Student: The target is an NADPH-dependent oxidoreductase from Nocardioides daphniae: MKIGYLVGSLSSISINRATFEAVRKNAPEGVEITEISIADLPLYSQDHDHDFPEVARQLKSAIEAADAVVVATPTFNDSFSGVAKNAIDWASRPWGQHSFNGKPVAVAGSSIAPHGGTPGTTAMAAVLAFGEAKVLETPST

The starting design is a 73-residue minibinder: SEEEKKKRKKKILTNMDKQLYQIIRILKRLIRFLRKKEGEEEDEDSDEEIDEMTDKIIDSFKDERKKILEELQ

The predicted pose of the binder on its target:
């Protein structure tokens, strides 16, 4: 089975990246965990709905090919990261071709700040549910 | 002050551990969901494999915990 793992931060030192690497290295037999990269995505614009950048096409293909996707995001400004939203915006286009439609997804948060990561995960779960992803319940801490 | 820095580092470390365990629980749930969807029945051998994943992930994360703590100095 293939699990896509979207790391929702670009910082070279981030808990989300460290978590992804630990998880990827230690996947059980028969489970492949691979990064769905968002690092090279331009900012989404509707001007490109009929002229998709190759990196955005690759993003959509990676999501669609996965059996499930983990979306990991920090909490910024009581919400998820802007870079994670940008990836969702690309994945949702062209209209009617949302790559997360029907996709099993789980949302994970990571924040080293004292107030935790719950606002970001709650907001991201709502965004993915709007796109008709099959969002699994996030465990409480 | 040094006491305030030590308290912040302890809180950060606690938050890192909580979030690591959260992602591990999410992954276990997701793997079980996908195996069930493929018609696999849960048994003790597959549960042991998934539980062993927890220990391995924690061990792999230890070095990254060290790096993060060093950068907060």
């Amino acid at each position: 089975m293939k699990i896509g793992y979207l790391v929702g931060s670009l910082s070279s030192i981030s808990i989300n990246r460290a978590t992804f690497e630990a998880v990827r290295k230690n996947a059980p037999e028969g489970v492949e965990i691979t990064e769905i990269s968002i690092a090279d995505l331009p900012l989404y614009s509707q001007d490109h709905d009929h002229d998709f950048p190759e990196v955005a096409r690759q993003l959509k293909s990676a999501i669609e090919a996965a059996d499930a996707v983990v979306v990991a995001t920090p909490t910024f400004n009581d919400s998820f990261s802007g870079v994670a939203k940008n990836a969702i915006d690309w994945a949702s286009r062209p209209w009617g071709q949302h790559s997360f439609n029907g996709k099993p997804v789980a949302v994970a948060g990571s924040s080293i700040a004292p107030h935790g990561g719950t606002p970001g995960t709650t907001a991201m779960a709502a965004v993915l549910a709007f796109g008709e992803a099959k969002v699994l319940e996030t465990p409480s801490t | 002050s040094e006491e305030e820095k030590k308290k912040r580092k302890k809180k950060i470390l606690t938050n890192m551990d909580k979030q690591l365990y959260q992602i591990i629980r999410i992954l276990k749930r997701l793997i079980r969901f996908l195996r069930k969807k493929e018609g696999e029945e849960e048994d003790e051998d597959s549960d042991e494999e998934i539980d062993e994943m927890t220990d391995k992930i924690i061990d792999s994360f230890k070095d990254e915990r060290k790096k993060i703590l060093e950068e907060l100095q």

Where do they meet?

Tutor: The binder's first helix lies across a largely hydrophobic patch of target strands, including I3, Y5, A68 and A108, and reaches the loop at S110 to I112. Its second helix runs along the target helix carrying A18, A22 and V23. All structures and outcomes here are model predictions, so experiments could show something different.

Student: Each candidate is compared with the best design so far, the incumbent. What does the change E71D do?

Tutor: It is computed to be neutral. The shorter acid rests against target I13 just as glutamate does, and the starting design remains the incumbent.

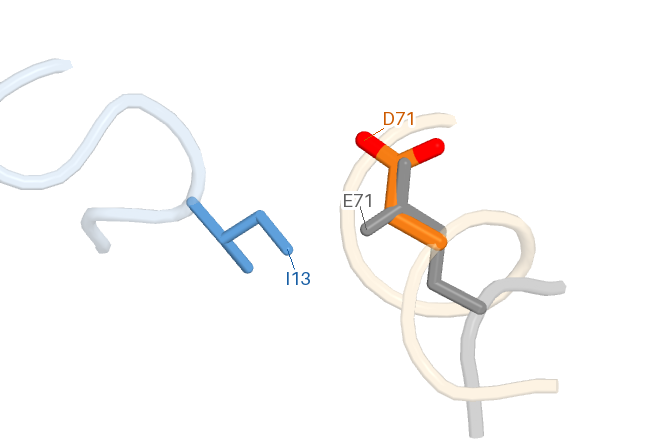
E71D beside target I13, with the old side chain in gray, the new one in orange and target residues in blue. Dashes in these pictures mark polar contacts in a single prediction; the text follows the consensus of the predictions, so the two can differ.

Student: What about R29K?

Tutor: The prediction is essentially unchanged, so arginine stays. It donates a hydrogen bond to the backbone of target E137, whereas lysine only grazes L136 and E137. That bond seems dispensable.

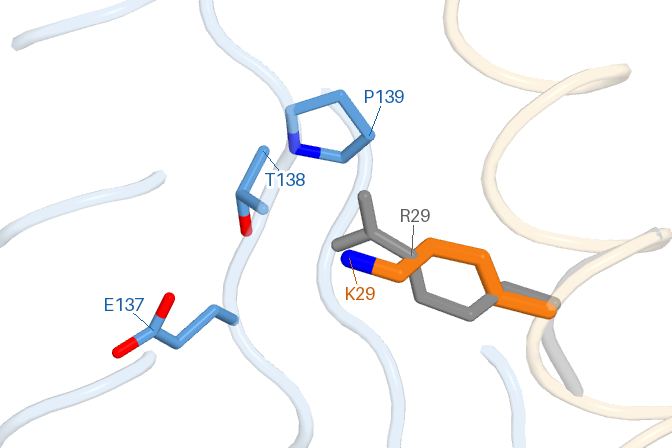
R29K with target E137, T138 and P139.

Student: And I57M, on the second helix?

Tutor: This is also computed to be neutral and is not kept. Isoleucine contacts target A22, V23 and N26, and methionine, another hydrophobic residue, retains the last two.

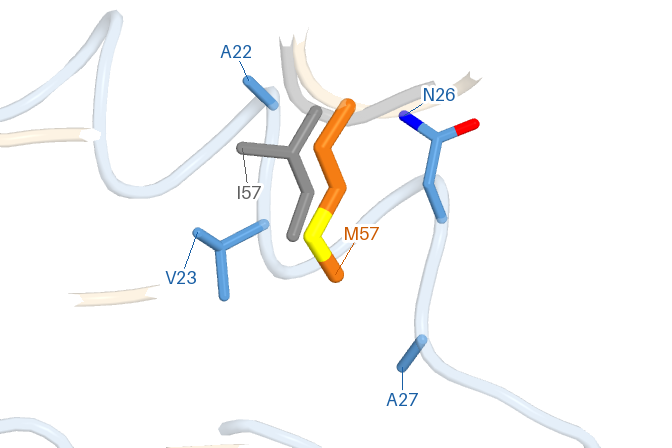
I57M with target A22, V23 and N26.

Student: How does Q19S fare?

Tutor: About level with the incumbent, which stands. Glutamine hydrogen-bonds to target S110 and the backbone of S111. Serine bonds to the backbones of G109 and S111, so one set of polar contacts may substitute for another.

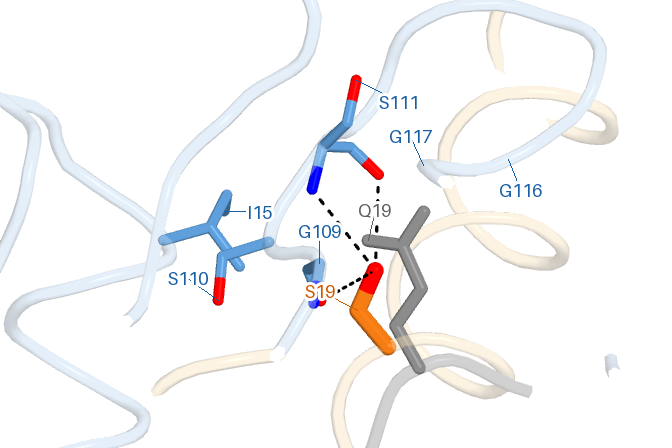
Q19S with target G109, S110 and S111.

Student: What does reversing a charge with K11E do?

Tutor: There is no appreciable computed effect, and it is left out. Lysine has no consistent target contact here, and glutamate merely brushes target I112.

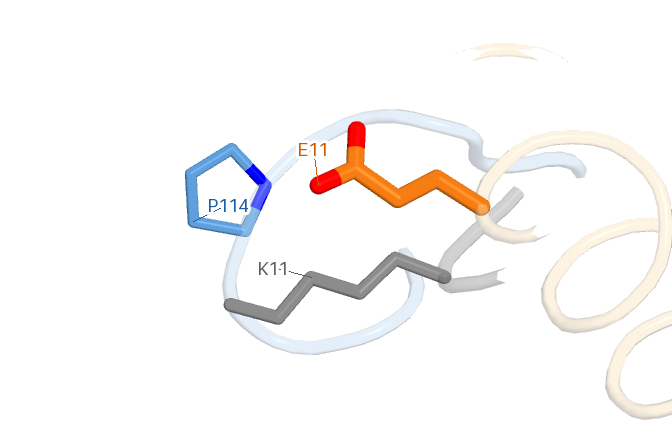
K11E near target P114.

Student: And the opposite reversal, E71R?

Tutor: Again neutral in the prediction. Arginine keeps the contact with target I13 and adds a hydrogen bond to the S12 backbone, while binder L72 reaches target I112. These additions bring no evident gain, so glutamate stays.

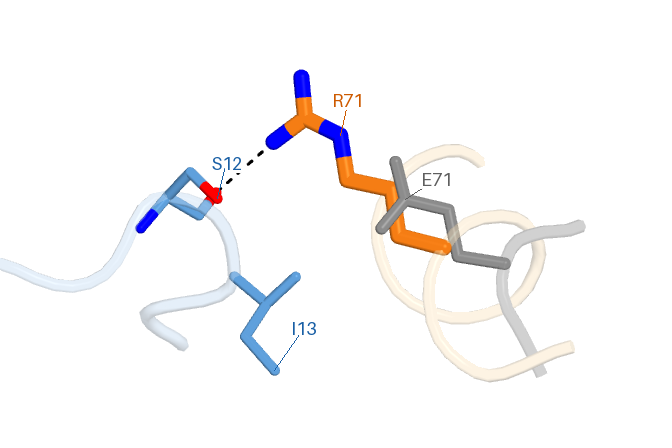
E71R with target S12 and I13.

Student: What happens with I57Y?

Tutor: It is computed to be unfavorable and is dropped. Tyrosine touches target V23 and N26 but loses A22. Methionine loses A22 at no cost, so the likelier trouble is the bulky, rigid ring. Binder K37 also ends up near target K134, a like charge.

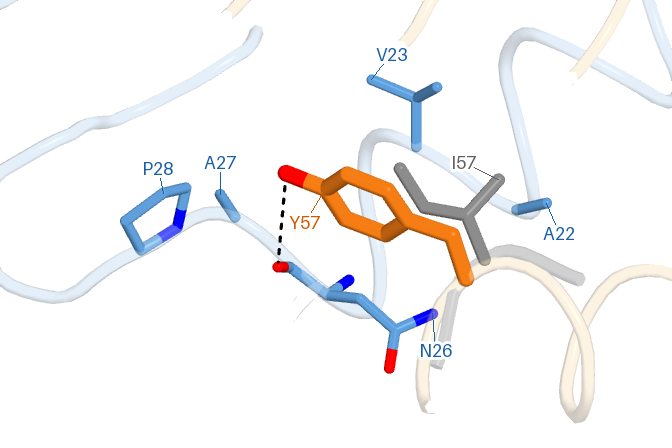
I57Y with target A22, V23 and N26.

Student: What about F33D?

Tutor: The computed result is neutral, and the incumbent holds. Phenylalanine lies against target P104, K134 and L136, while aspartate makes no lasting contact. Binder Q22 and R29 pick up target T141 and L136, which may compensate, or the ring may simply contribute little.

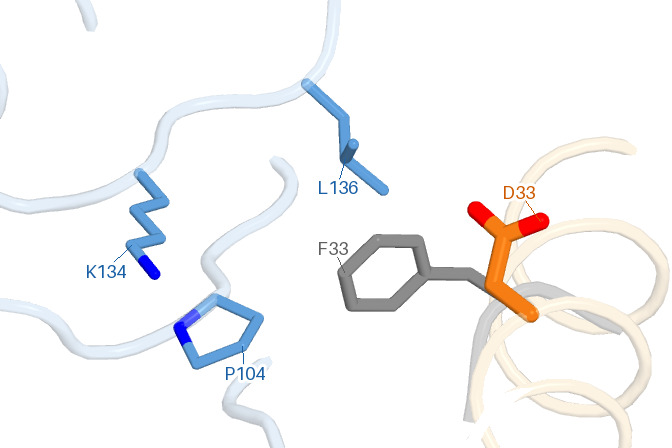
F33D with target P104, K134 and L136.

Student: And N15A?

Tutor: This change is computed to be favorable and gives a new incumbent. Asparagine rests on target I112. With alanine, the residue sits against target S111 and its backbone hydrogen-bonds to S110, while binder Q19 gains bonds to target T19 and the N16 backbone. A small, helix-favoring residue plausibly lets the helix settle against the loop.

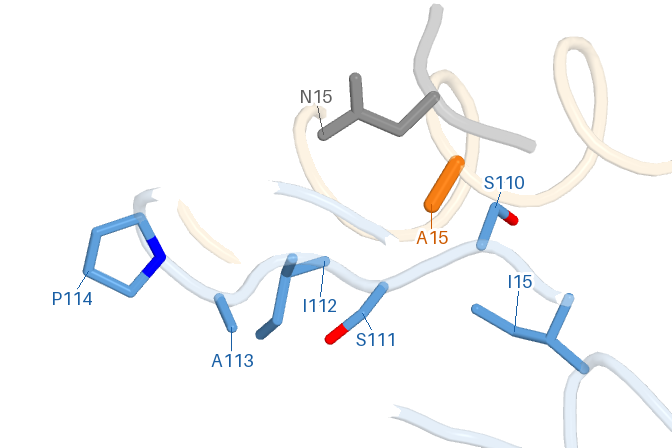
N15A with target I15, S110, S111 and I112.

Student: What does L20M do on top of that?

Tutor: It too is computed to be favorable, so the incumbent becomes N15A+L20M. Neither side chain steadily touches the target, so direct contacts don't explain it. The effect may be indirect: binder Q19 trades its bond to target N16 for one to S110, and binder I23 shifts from target A108 to V23.

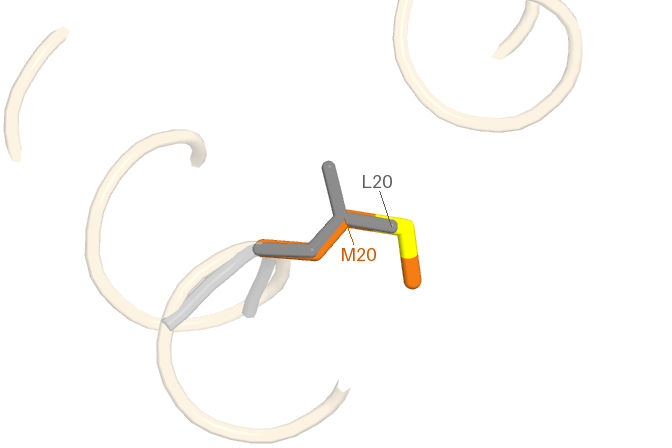
L20M, with no target residue close enough to be drawn.

Student: How does I57M fare in this background?

Tutor: Now it is computed to be strongly unfavorable, and isoleucine stays. Methionine keeps target V23 and adds N26, but binder K56 loses its backbone hydrogen bond to N26, and binder I23 loses target V23. Perhaps the revised interface has less room for a longer side chain. A change tolerated in one background can be costly in another.

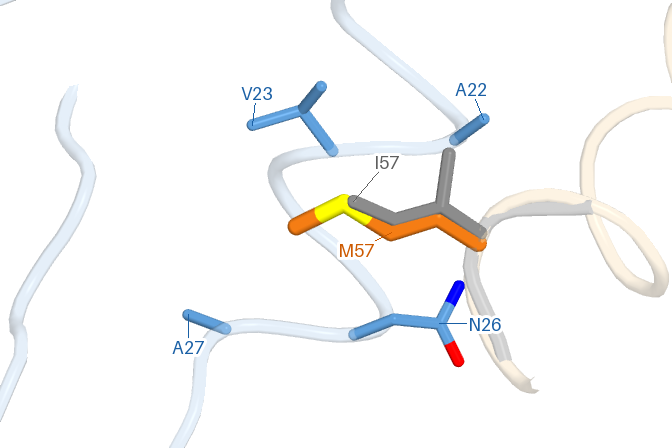
I57M with target A22, V23, N26 and A27.

Student: What about the pair A15Q+R35I?

Tutor: Together they are computed to be strongly unfavorable, and neither is kept. Glutamine contacts target I15 and I112 and bonds to the I112 backbone, but alanine's backbone bond to S110 is gone. Isoleucine hardly reaches target M1, where arginine rests. Either change could be responsible.

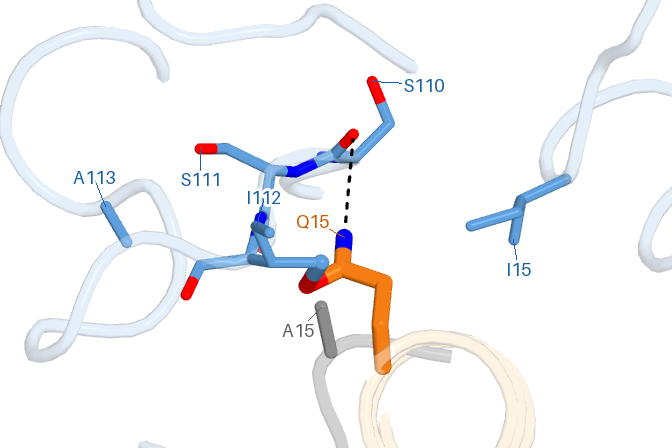
A15Q with target I15, S110, S111 and I112.

Student: And A15H alone?

Tutor: The computed effect is strongly unfavorable, so alanine remains. Histidine touches target I15 and S110 through I112, with hydrogen bonds to S110 and S111. Yet binder Q19, I23 and I26 lose target G109, V23 and A106, respectively. I infer that the ring's bulk disturbs the helix's seating, despite its own added contacts.

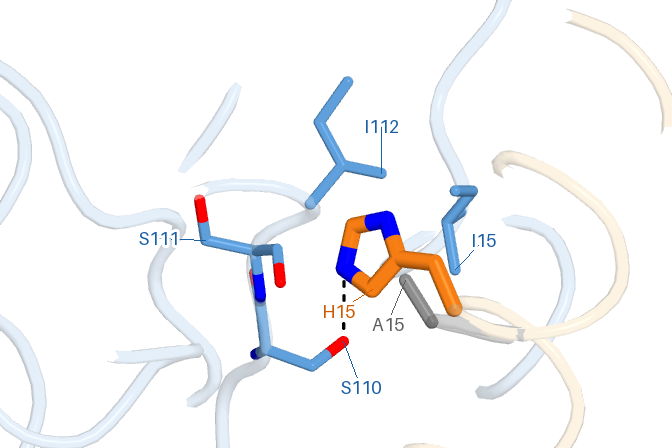
A15H with target I15, S110, S111 and I112.

Student: What does L27D do?

Tutor: It is computed to be unfavorable by a wide margin and is discarded. Leucine nestles against target V23 and I33, and aspartate leaves both to hydrogen-bond with Y5. That bond probably cannot repay the cost of burying a charge in a hydrophobic patch.

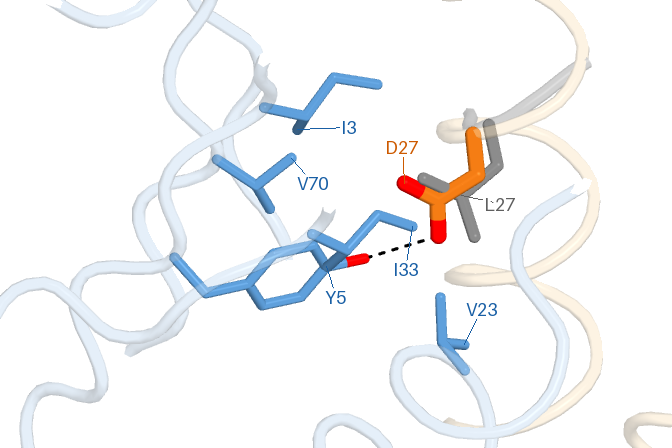
L27D with target Y5, V23 and I33.

Student: And D17N?

Tutor: No real difference is predicted, and the incumbent is unchanged. Neither residue holds a target contact, so the charge here seems to matter little.

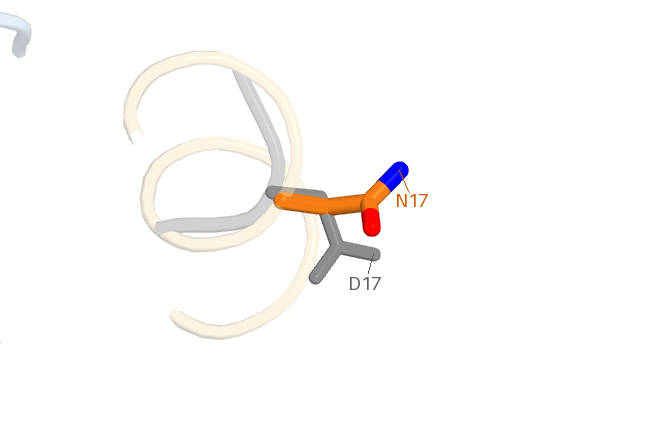
D17N, with no target residue near enough to be shown.

Student: How about I23V+E71K?

Tutor: This candidate is computed to be favorable and becomes the incumbent. Valine keeps target Y5 and T19 but gives up V23. Lysine keeps target I13 and adds a hydrogen bond to the S12 backbone, while binder L72 also reaches I13. Binder A15 and Q19 lose their bonds to target S110, and Q19 gains one to the G109 backbone. Arginine makes the same S12 bond without benefit in the starting design, but neither of these changes appears alone, so neither can take the credit.

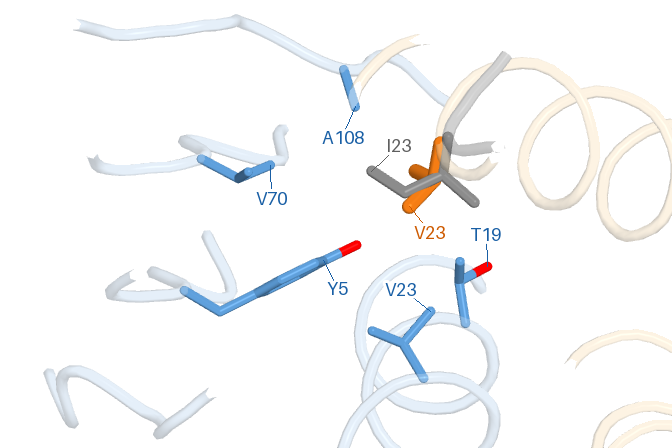
I23V with target Y5, T19 and V23.

Student: And L27I+E64H?

Tutor: The pair is computed to be strongly unfavorable and is not adopted. Isoleucine touches target V23 and I33, as leucine does. Histidine retains target E21 and A22 but loses A18, and binder L72 comes off target I13. Altered branching at 27 or the ring at 64 might spoil the fit, but the contacts don't settle which.

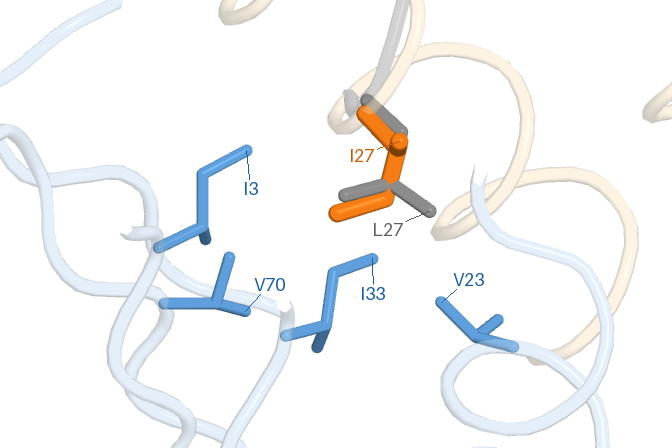
L27I with target I3, V23, I33 and V70.

Student: Which design is best overall?

Tutor: The one carrying N15A+L20M+I23V+E71K. It is computed to be far more favorable than the start, with a confidently predicted interface. Its sequence is: SEEEKKKRKKKILTAMDKQMYQVIRILKRLIRFLRKKEGEEEDEDSDEEIDEMTDKIIDSFKDERKKILEKLQ

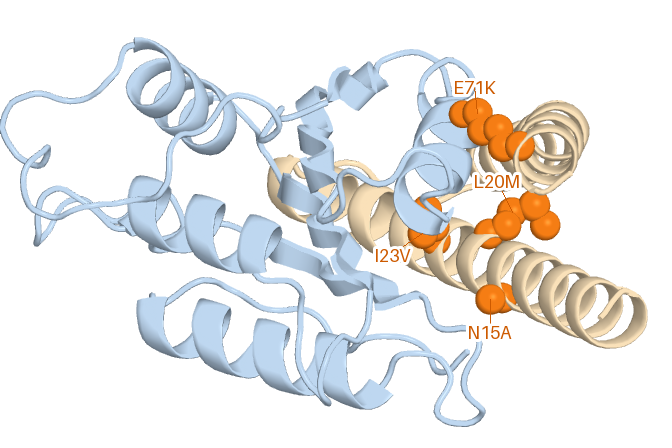
The final complex, with the target in pale blue, the binder in pale orange and side chains that differ from the start as orange spheres.

Student: So what does this target want from a binder?

Tutor: The predictions favor a hydrophobic helix face over the target's strands. Binder V23 meets target Y5 and T19, binder L27 meets target V23 and I33, and binder I26, L30 and I31 extend that face, although those three are never varied. On the second helix, isoleucine at 57 is preferred against target V23.

Beside the target's S110 to I112 loop, the predictions favor a small residue at binder position 15, with a polar neighbor at 19 to supply hydrogen bonds. Methionine at 20 appears to help indirectly, and lysine at 71, near target S12 and I13, is supported only together with valine at 23. Binder positions 11, 17, 29 and 33 tolerate the changes tried.

The things to avoid are bulk at 15, larger side chains at 57, a buried acid at 27 and the pairing L27I+E64H. Extra hydrogen bonds are no guarantee of better predicted binding, especially when the surrounding packing suffers.